Substitutions in a nanobody against ferrous iron transport protein A

The target was ferrous iron transport protein A from a gammaproteobacterium, a small protein associated with bacterial iron uptake. Its site combined a helical surface with neighboring strands and loops.

Target sequence: MISLSMIKQGESARIIRYKSHPPHAHQLQSLGLVPGTVVSIHRVAPLGDPIHLKLRDYDLCLRRDDLECISVAQITR

Starting nanobody sequence: QVQLQESGGGLVQAGGSLRLSCAASERTLSNYSIGWFRQGPGKEREFAAAIAWSTGSTYYADSVKGRFTISRDNDKNTVYLQMNSLKPDDTAVYYCAAGKTAGSVIPLNASSYPYWGQGTQVTVSS

Co-folded model of the target and the binder:
Amino acid sequence: MISLSMIKQGESARIIRYKSHPPHAHQLQSLGLVPGTVVSIHRVAPLGDPIHLKLRDYDLCLRRDDLECISVAQITR
Amino acid sequence: QVQLQESGGGLVQAGGSLRLSCAASERTLSNYSIGWFRQGPGKEREFAAAIAWSTGSTYYADSVKGRFTISRDNDKNTVYLQMNSLKPDDTAVYYCAAGKTAGSVIPLNASSYPYWGQGTQVTVSS
């Protein structure tokens, strides 16, 4: 089980749980980053940030640090 | 409830510059992404640029990256879009939009932004 911040460009993962609760964790969940959701890393900028994340119905741009609190199961293939 | 008022649109020659302003009525924007969408003739509204208010993190669509710069003025609750090297394809109605967000996260879809200004026309002639 790994952090969402470790998923690489072109890969997907399913959110399992939040392993910590930084001040903005509740609002990340309100943006759709909730347990059970499949997310894909569409693009990582050349310097490693920002990250373009795709969900089923929408896209978010965010930073790697925003993802460290989220545990995921990687989806290969 | 956020009320947004754009200004700064107009007619400009290709290669020219314009600065758009978006004044927000709300005093507290700390949990908001504020940004610009644009809609060209016969096209769907598309993301151009946005800034996460609390962190100052910015994101630009590929079509404007390197030519447009978004910034904020905390004291005036205002977001600016500096548009340089304008091309006829930049002709559009530019809408300021606000949506709640977290940290440096910037939502990229218009559906994530419940608050909108009335729009300002930018026309770039050849």
């Amino acid at each position: 089980m790994i952090s969402l911040s470790m998923i690489k460009q072109g890969e997907s993962a399913r959110i399992i749980r939040y392993k910590s609760h930084p001040p903005h964790a509740h609002q990340l969940q309100s943006l759709g980053l909730v347990p059970g959701t499949v997310v894909s890393i569409h693009r990582v900028a050349p310097l490693g940030d920002p990250i373009h994340l795709k969900l089923r119905d929408y896209d978010l741009c965010l930073r790697r640090d925003d993802l460290e609190c989220i545990s995921v199961a990687q989806i290969t293939r | 409830q956020v009320q947004l008022q754009e200004s700064g649109g107009g007619l400009v020659q290709a290669g020219g510059s314009l600065r758009l302003s978006c004044a927000a009525s709300e005093r507290t924007l700390s949990n908001y992404s504020i940004g610009w969408f644009r809609q060209g003739p016969g096209k769907e509204r598309e993301f151009a640029a946005a800034i996460a208010w609390s962190t100052g993190s910015t994101y630009y669509a590929d079509s404007v990256k390197g030519r447009f710069t978004i910034s904020r003025d905390n004291d005036k609750n205002t977001v600016y879009l500096q548009m340089n090297s304008l091309k006829p394809d930049d002709t559009a109605v530019y809408y300021c939009a606000a949506g709640k967000t977290a940290g440096s996260v910037i939502p990229l879809n218009a559906s994530s932004y419940p608050y909108w200004g009335q729009g300002t026309q930018v026309t770039v002639s050849s």

Residues are numbered sequentially along each chain, not by an antibody scheme. All structures and binding effects described here came from computer prediction, and none from experiment.

In the starting model, the binder's CDR3 loop lay between the target's helical residues Gln27, Leu28 and Leu31 and its strand from Asp59 to Leu62, forming backbone hydrogen bonds with that strand. Each variant was made from, and compared with, the best design so far, called the template. All substitutions were in the binder.

The first variant combined Ser57Met in CDR2 with Val105Ile and Ser111Gln in CDR3. Ser57 had grazed target Arg63, Val105 had rested on target Leu31, Leu60 and Leu62, and Ser111 had lacked a steady partner. The variant outperformed the start in silico and became the template. Met57 lay against target Pro50, Cys61, Leu62 and Arg63, Ile105 met target Gln27, Leu28 and Leu62, and Gln111 hydrogen-bonded to the backbone of target Asp57. Greater nonpolar burial may have helped, though no substitution could be credited individually.

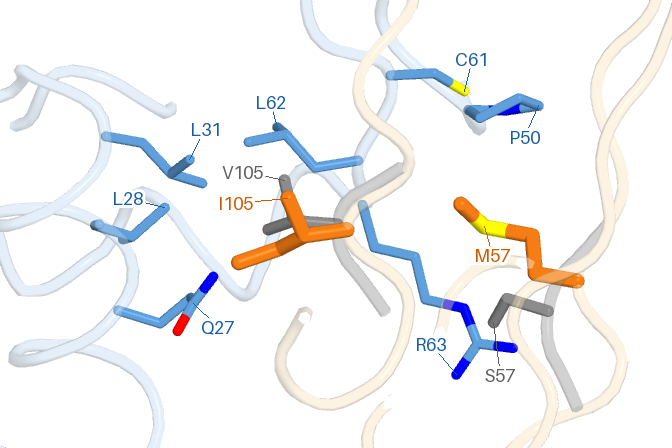
Val105Ile and Ser57Met near target Gln27, Leu28, Pro50, Leu62 and Arg63, with old side chains gray, new ones orange and target residues blue. These views use one predicted model apiece and draw its polar contacts as dashes; the text follows the consensus of the predictions, so the two can differ.

Ser104Asp and Leu108Thr came next, both in CDR3. Ser104 had hydrogen-bonded to target Arg63, while Leu108 had covered target His52, Asp59, Leu60 and Cys61. Predicted binding was far weaker, and no reliable pose emerged. A small polar threonine may have been a poor stand-in for leucine, but the aspartate could also have contributed.

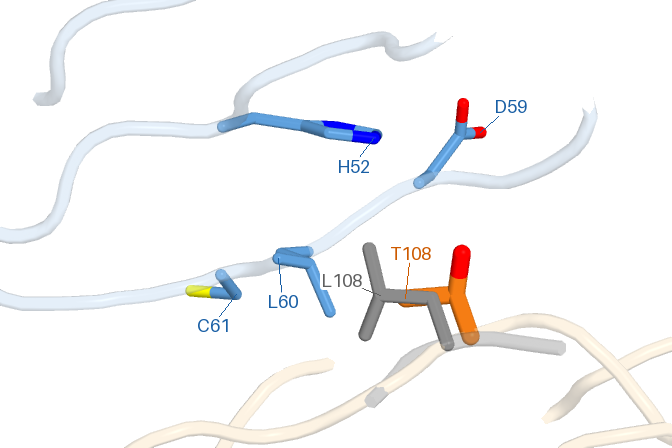
Leu108Thr with target His52, Asp59, Leu60 and Cys61.

Ile105Glu, tested alone, replaced the side chain lying against target Gln27, Leu28 and Leu62. It was predicted to be severely damaging, and the binder could not be placed with confidence. Burying a carboxylate among leucines would strip away its water without supplying a countercharge, which probably explained the loss.

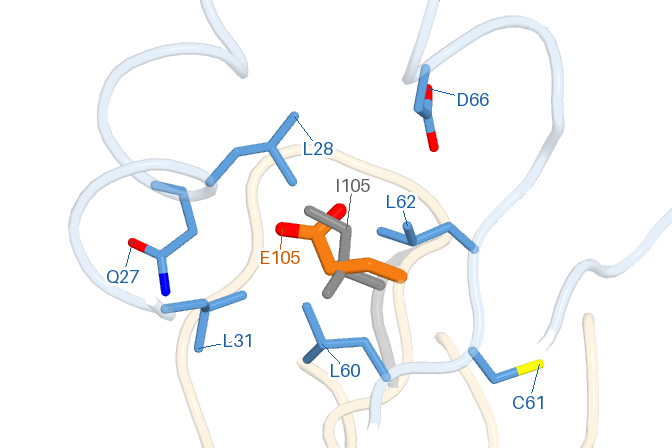
Ile105Glu with target Gln27, Leu28, Leu31, Leu60 and Leu62.

Another variant joined Tyr59Asn in CDR2 with Ile105Thr and Ile106Phe. Tyr59 had touched target Pro50 and Cys61 and hydrogen-bonded to target His52. Ile105 had occupied the leucine patch, and Ile106 had paired backbones with target Cys61. The calculation strongly disfavored this combination. Asn59 retained only target Cys61, Thr105 sat against target Leu31, Leu60 and Leu62, and Phe106 kept the backbone bond while adding packing on Cys61. Losing the tyrosine ring and putting a hydroxyl among leucines were both plausible costs.

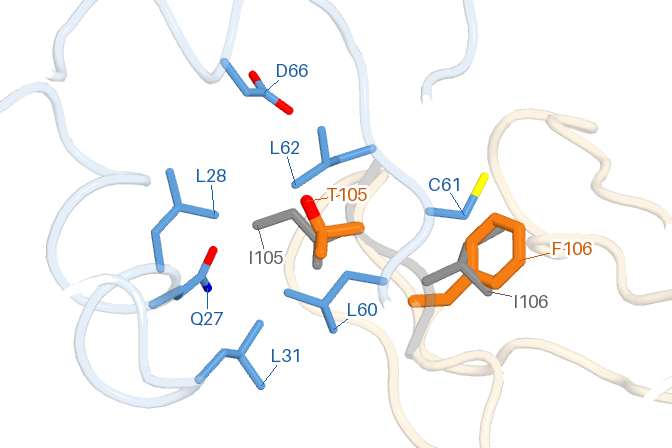
Ile105Thr and Ile106Phe with target Leu28, Leu31, Leu60, Cys61 and Leu62.

Ile106Met changed only the residue whose backbone bonded to target Cys61. It scored above the template and was carried forward. Met106 preserved that bond and also packed against the cysteine, although binder Met57 lost its own contact there and binder Gln111 lost its hydrogen bond. A flexible, unbranched side chain may have settled onto the strand more easily than isoleucine.

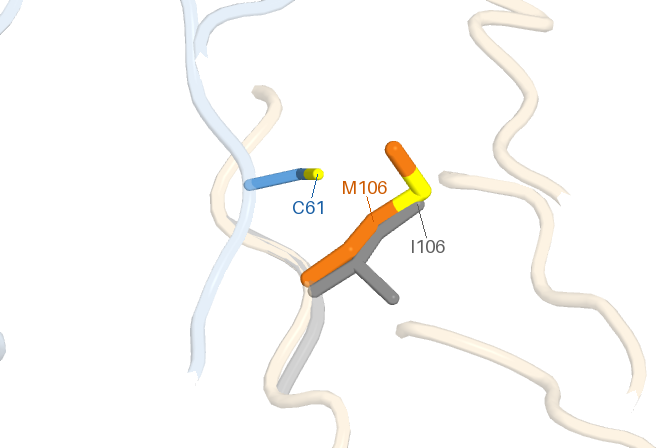
Ile106Met with target Cys61.

Ile105Met then placed methionine at the position touching target Gln27, Leu28 and Leu62. The substitution was predicted to be tolerated, with no clear gain, so isoleucine stayed. Met105 kept those partners and reached target Leu60, while binder Thr101 lost a hydrogen bond to target Gln27. The patch appeared to accept nonpolar side chains of different shapes.

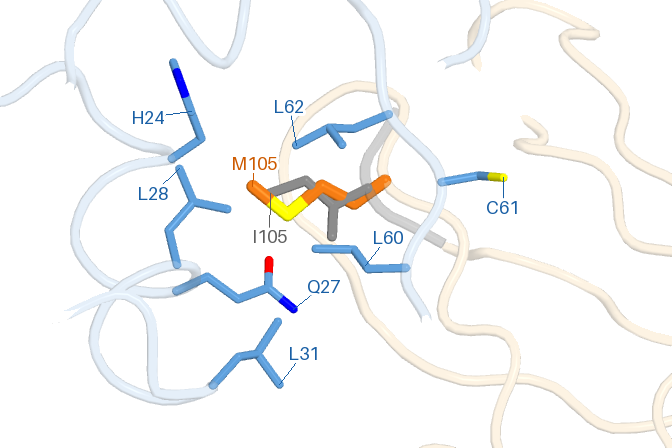
Ile105Met with target Gln27, Leu28, Leu60 and Leu62.

Ser104Leu, Leu108Met and Ser112Arg were combined in CDR3. Ser104 had bonded to target Arg63, Leu108 had spanned target His52 and Asp59 to Cys61, and Ser112 had brushed target Tyr58. This variant underperformed by a wide margin in silico. Leu104 met target His24 instead of Arg63, Met108 lacked the contact with target Leu60, and Arg112 lay on target Tyr58. Binder residues 100 to 102 lost their hydrogen bonds to target Gln27, suggesting that the loop had shifted against the helix.

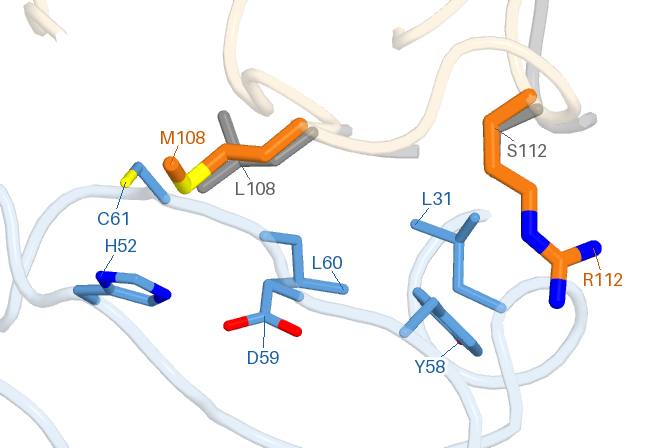
Leu108Met and Ser112Arg with target His52, Tyr58, Asp59, Leu60 and Cys61.

Thr101Ser, Ile105Thr and Pro107Gln followed. Thr101 had hydrogen-bonded to target Gln27, Ile105 had packed on target Gln27, Leu28 and Leu62, and Pro107 had only skimmed target Asp59 and Leu60. Together they scored far below the template. Ser101 and Thr105 made only glancing contacts, although Gln107 reached target Leu31 and Leu60. Poorer filling of the leucine patch may have mattered, as may the loss of proline's restraint on the loop.

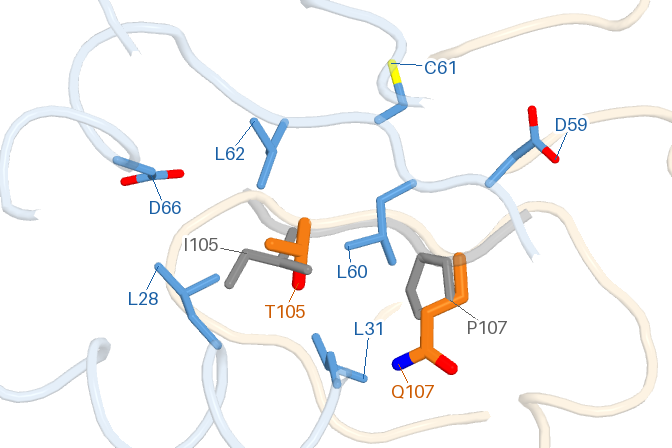
Ile105Thr and Pro107Gln with target Leu28, Leu31, Asp59, Leu60 and Leu62.

Tyr59Thr and Ser104Tyr altered the binder's hydrogen-bonding partners for target His52 and Arg63, respectively. The pair was predicted to be highly damaging. Thr59 touched only target Cys61, and Tyr104 leaned on target Arg63 without bonding to it. Threonine was probably too short to reach the histidine, though the added bulk at 104 could have shared the blame.

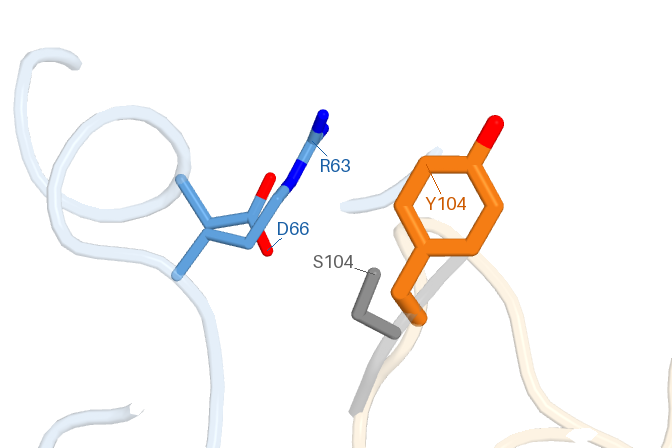
Ser104Tyr with target Arg63 and Asp66.

The same positions changed in a variant carrying Tyr59Asp, Ser104Asp and Asn109Tyr. In the template, Tyr59 engaged target His52 and Cys61, Ser104 engaged target Arg63, and Asn109 packed on target Tyr58 while bonding to the backbone of target Asp59. Predicted binding was much weaker. Binder Asp59 formed a salt bridge with target Arg43 and still bonded to His52, Asp104 paired with target Arg63, and Tyr109 kept the Tyr58 contact but lost the backbone bond. Exposed salt bridges often yield little because water competes for the charges, and these apparently did not offset the lost ring packing and hydrogen bonding.

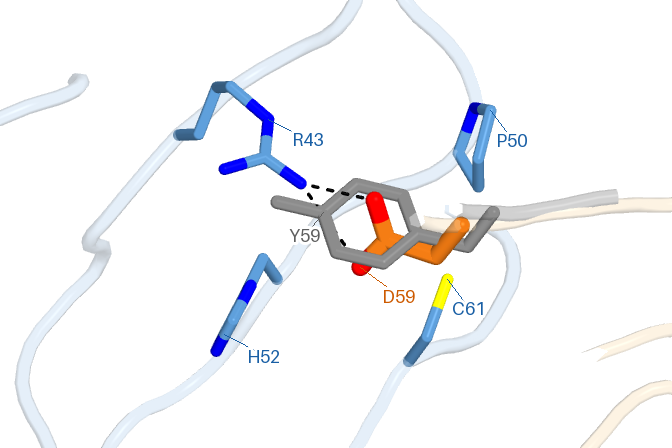
Tyr59Asp with target Arg43, Pro50, His52 and Cys61.

Leu108Val, on its own, shortened the side chain covering target His52, Asp59, Leu60 and Cys61. The calculation disfavored it heavily. Val108 kept its backbone bond and packing with target Asp59 but reached none of the others. Since valine is also nonpolar, the result suggested that this position needed leucine's reach and shape as well as its hydrophobicity.

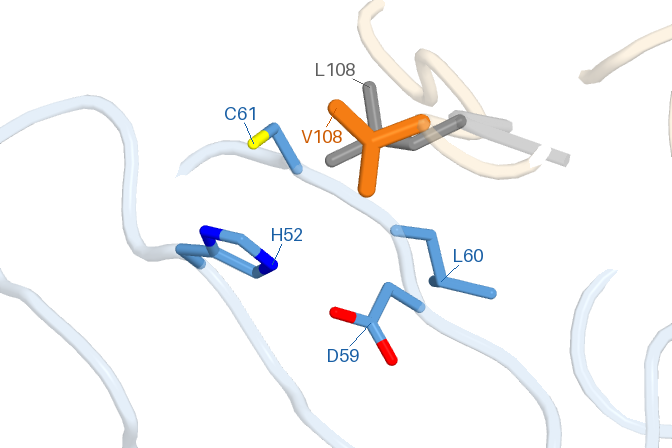
Leu108Val with target His52, Asp59, Leu60 and Cys61.

Gly99Val and Ala102Val enlarged small residues early in CDR3. Gly99 had no stable target contact, whereas Ala102 touched target His24 and bonded through its backbone to target Gln27. The pair was predicted to be advantageous and entered the template. Val102 kept those interactions and added packing on Gln27, against which binder Thr101 now packed rather than hydrogen-bonding. Val99 still had no steady partner. Better coverage of the helix or a stiffer loop could have explained the gain.

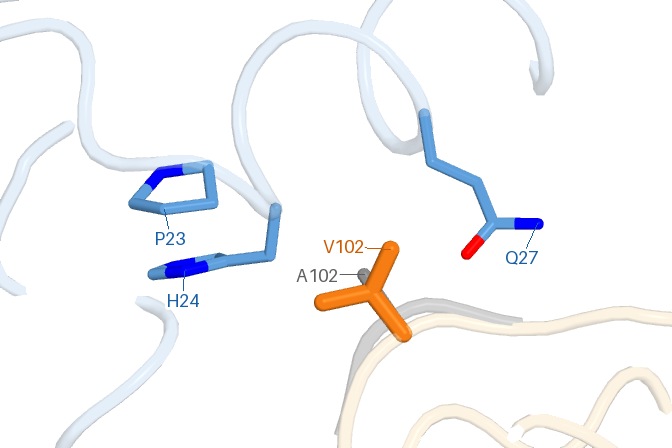
Ala102Val with target Pro23, His24 and Gln27.

Ser104Pro replaced a serine that now simply rested against target Arg63. It scored about level with the template and was not retained. Pro104 kept that contact, and binder Val102 gained one with target Pro23. The serine hydroxyl thus seemed dispensable in this setting.

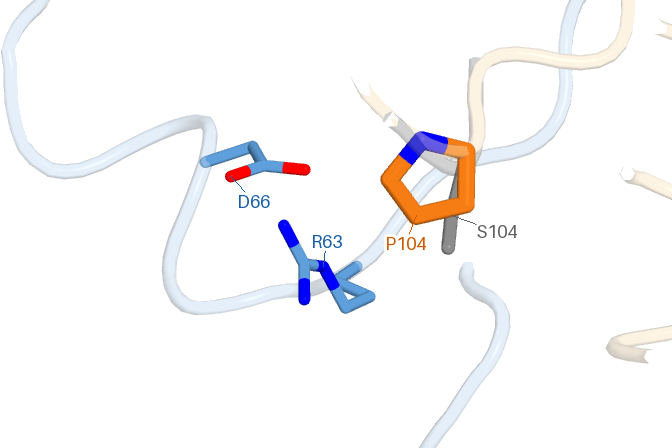
Ser104Pro with target Arg63 and Asp66.

Val102Ala, Ile105Gly and Ser112Gly trimmed side chains together. Val102 had touched target His24 and Gln27, Ile105 had met target Leu28 and Leu62, and Ser112 had hydrogen-bonded to target Tyr58. The variant underperformed in silico. Ala102 kept its packing partners but lost the backbone bond to Gln27, and both glycines made only faint contact. Binder Pro107 gained contacts with target Tyr58 and Leu60, perhaps cushioning the loss of nonpolar bulk.

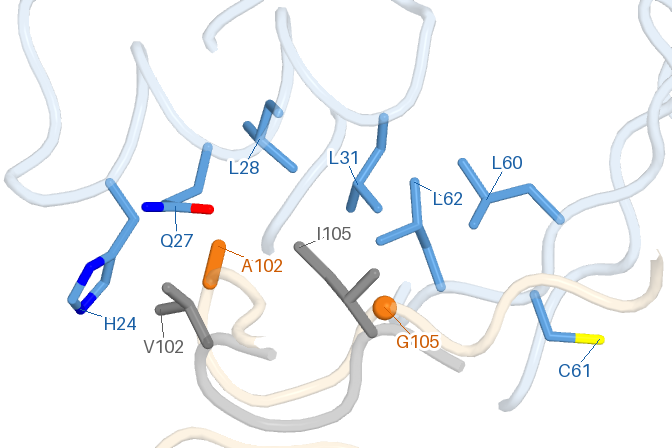
Ile105Gly and Val102Ala with target His24, Gln27, Leu28 and Leu62.

Ser104Gly, Leu108Gly and Asn109Asp changed the residues lying against target Arg63, the strand around target Leu60, and target Tyr58, respectively. This design scored far below the template. The binder adopted a different pose, in which neither glycine held a steady contact and Asp109 formed a salt bridge with target Arg43. Removing the leucine anchor plausibly contributed to the displacement.

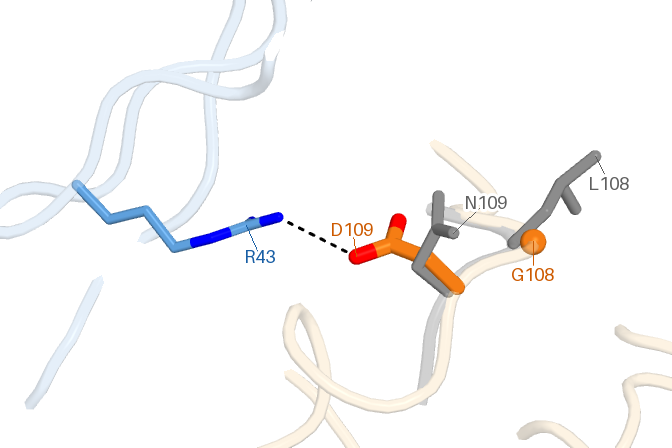
Leu108Gly and Asn109Asp with target Arg43, the old binder overlaid on the new pose.

Tyr59Ser was paired with Ile105Val. Tyr59 had packed on target Arg43, His52 and Cys61 and bonded to the histidine, while Ile105 had touched target Leu28 and Leu62. Predicted binding was again much weaker. Ser59 retained only target Cys61, whereas Val105 kept both leucines and added target Gln27. The missing tyrosine was therefore the likelier cause, although it was not tested alone.

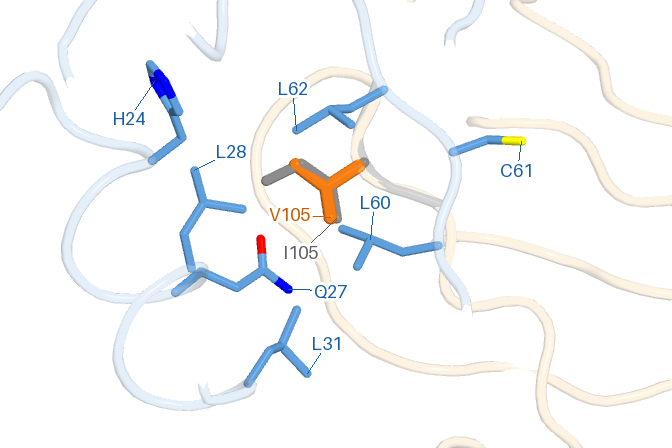
Ile105Val with target Gln27, Leu28 and Leu62.

The best design overall carried Ser57Met, Gly99Val, Ala102Val, Val105Ile, Ile106Met and Ser111Gln. It far outperformed the starting nanobody in silico, and its interface was modelled with confidence.

Final nanobody sequence: QVQLQESGGGLVQAGGSLRLSCAASERTLSNYSIGWFRQGPGKEREFAAAIAWSTGMTYYADSVKGRFTISRDNDKNTVYLQMNSLKPDDTAVYYCAAVKTVGSIMPLNAQSYPYWGQGTQVTVSS

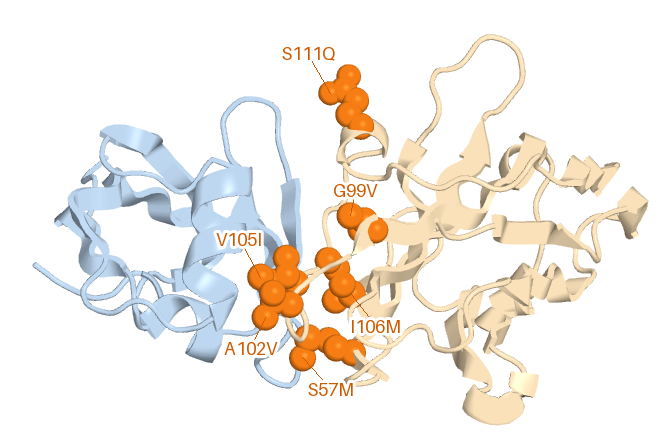
The final complex, with the target pale blue, the binder pale orange and side chains differing from the start as orange spheres.

For this target, the predictions favored a CDR3 whose backbone paired with target Asp59 and Cys61 and bonded to target Gln27, with nonpolar side chains packed around those bonds. The clearest preferences in the binder were leucine at 108, isoleucine or methionine at 105 against the target's leucines, and methionine at 106 over target Cys61. Tyrosine at 59, against target His52, also appeared important, while methionine at 57, valine at 99 and 102, and asparagine at 109 had support only from combined changes. Position 104 accepted serine or proline. The calculations argued against placing an acidic residue at 105, shortening 108 or 59, and trading close packing for salt bridges to the target's arginines.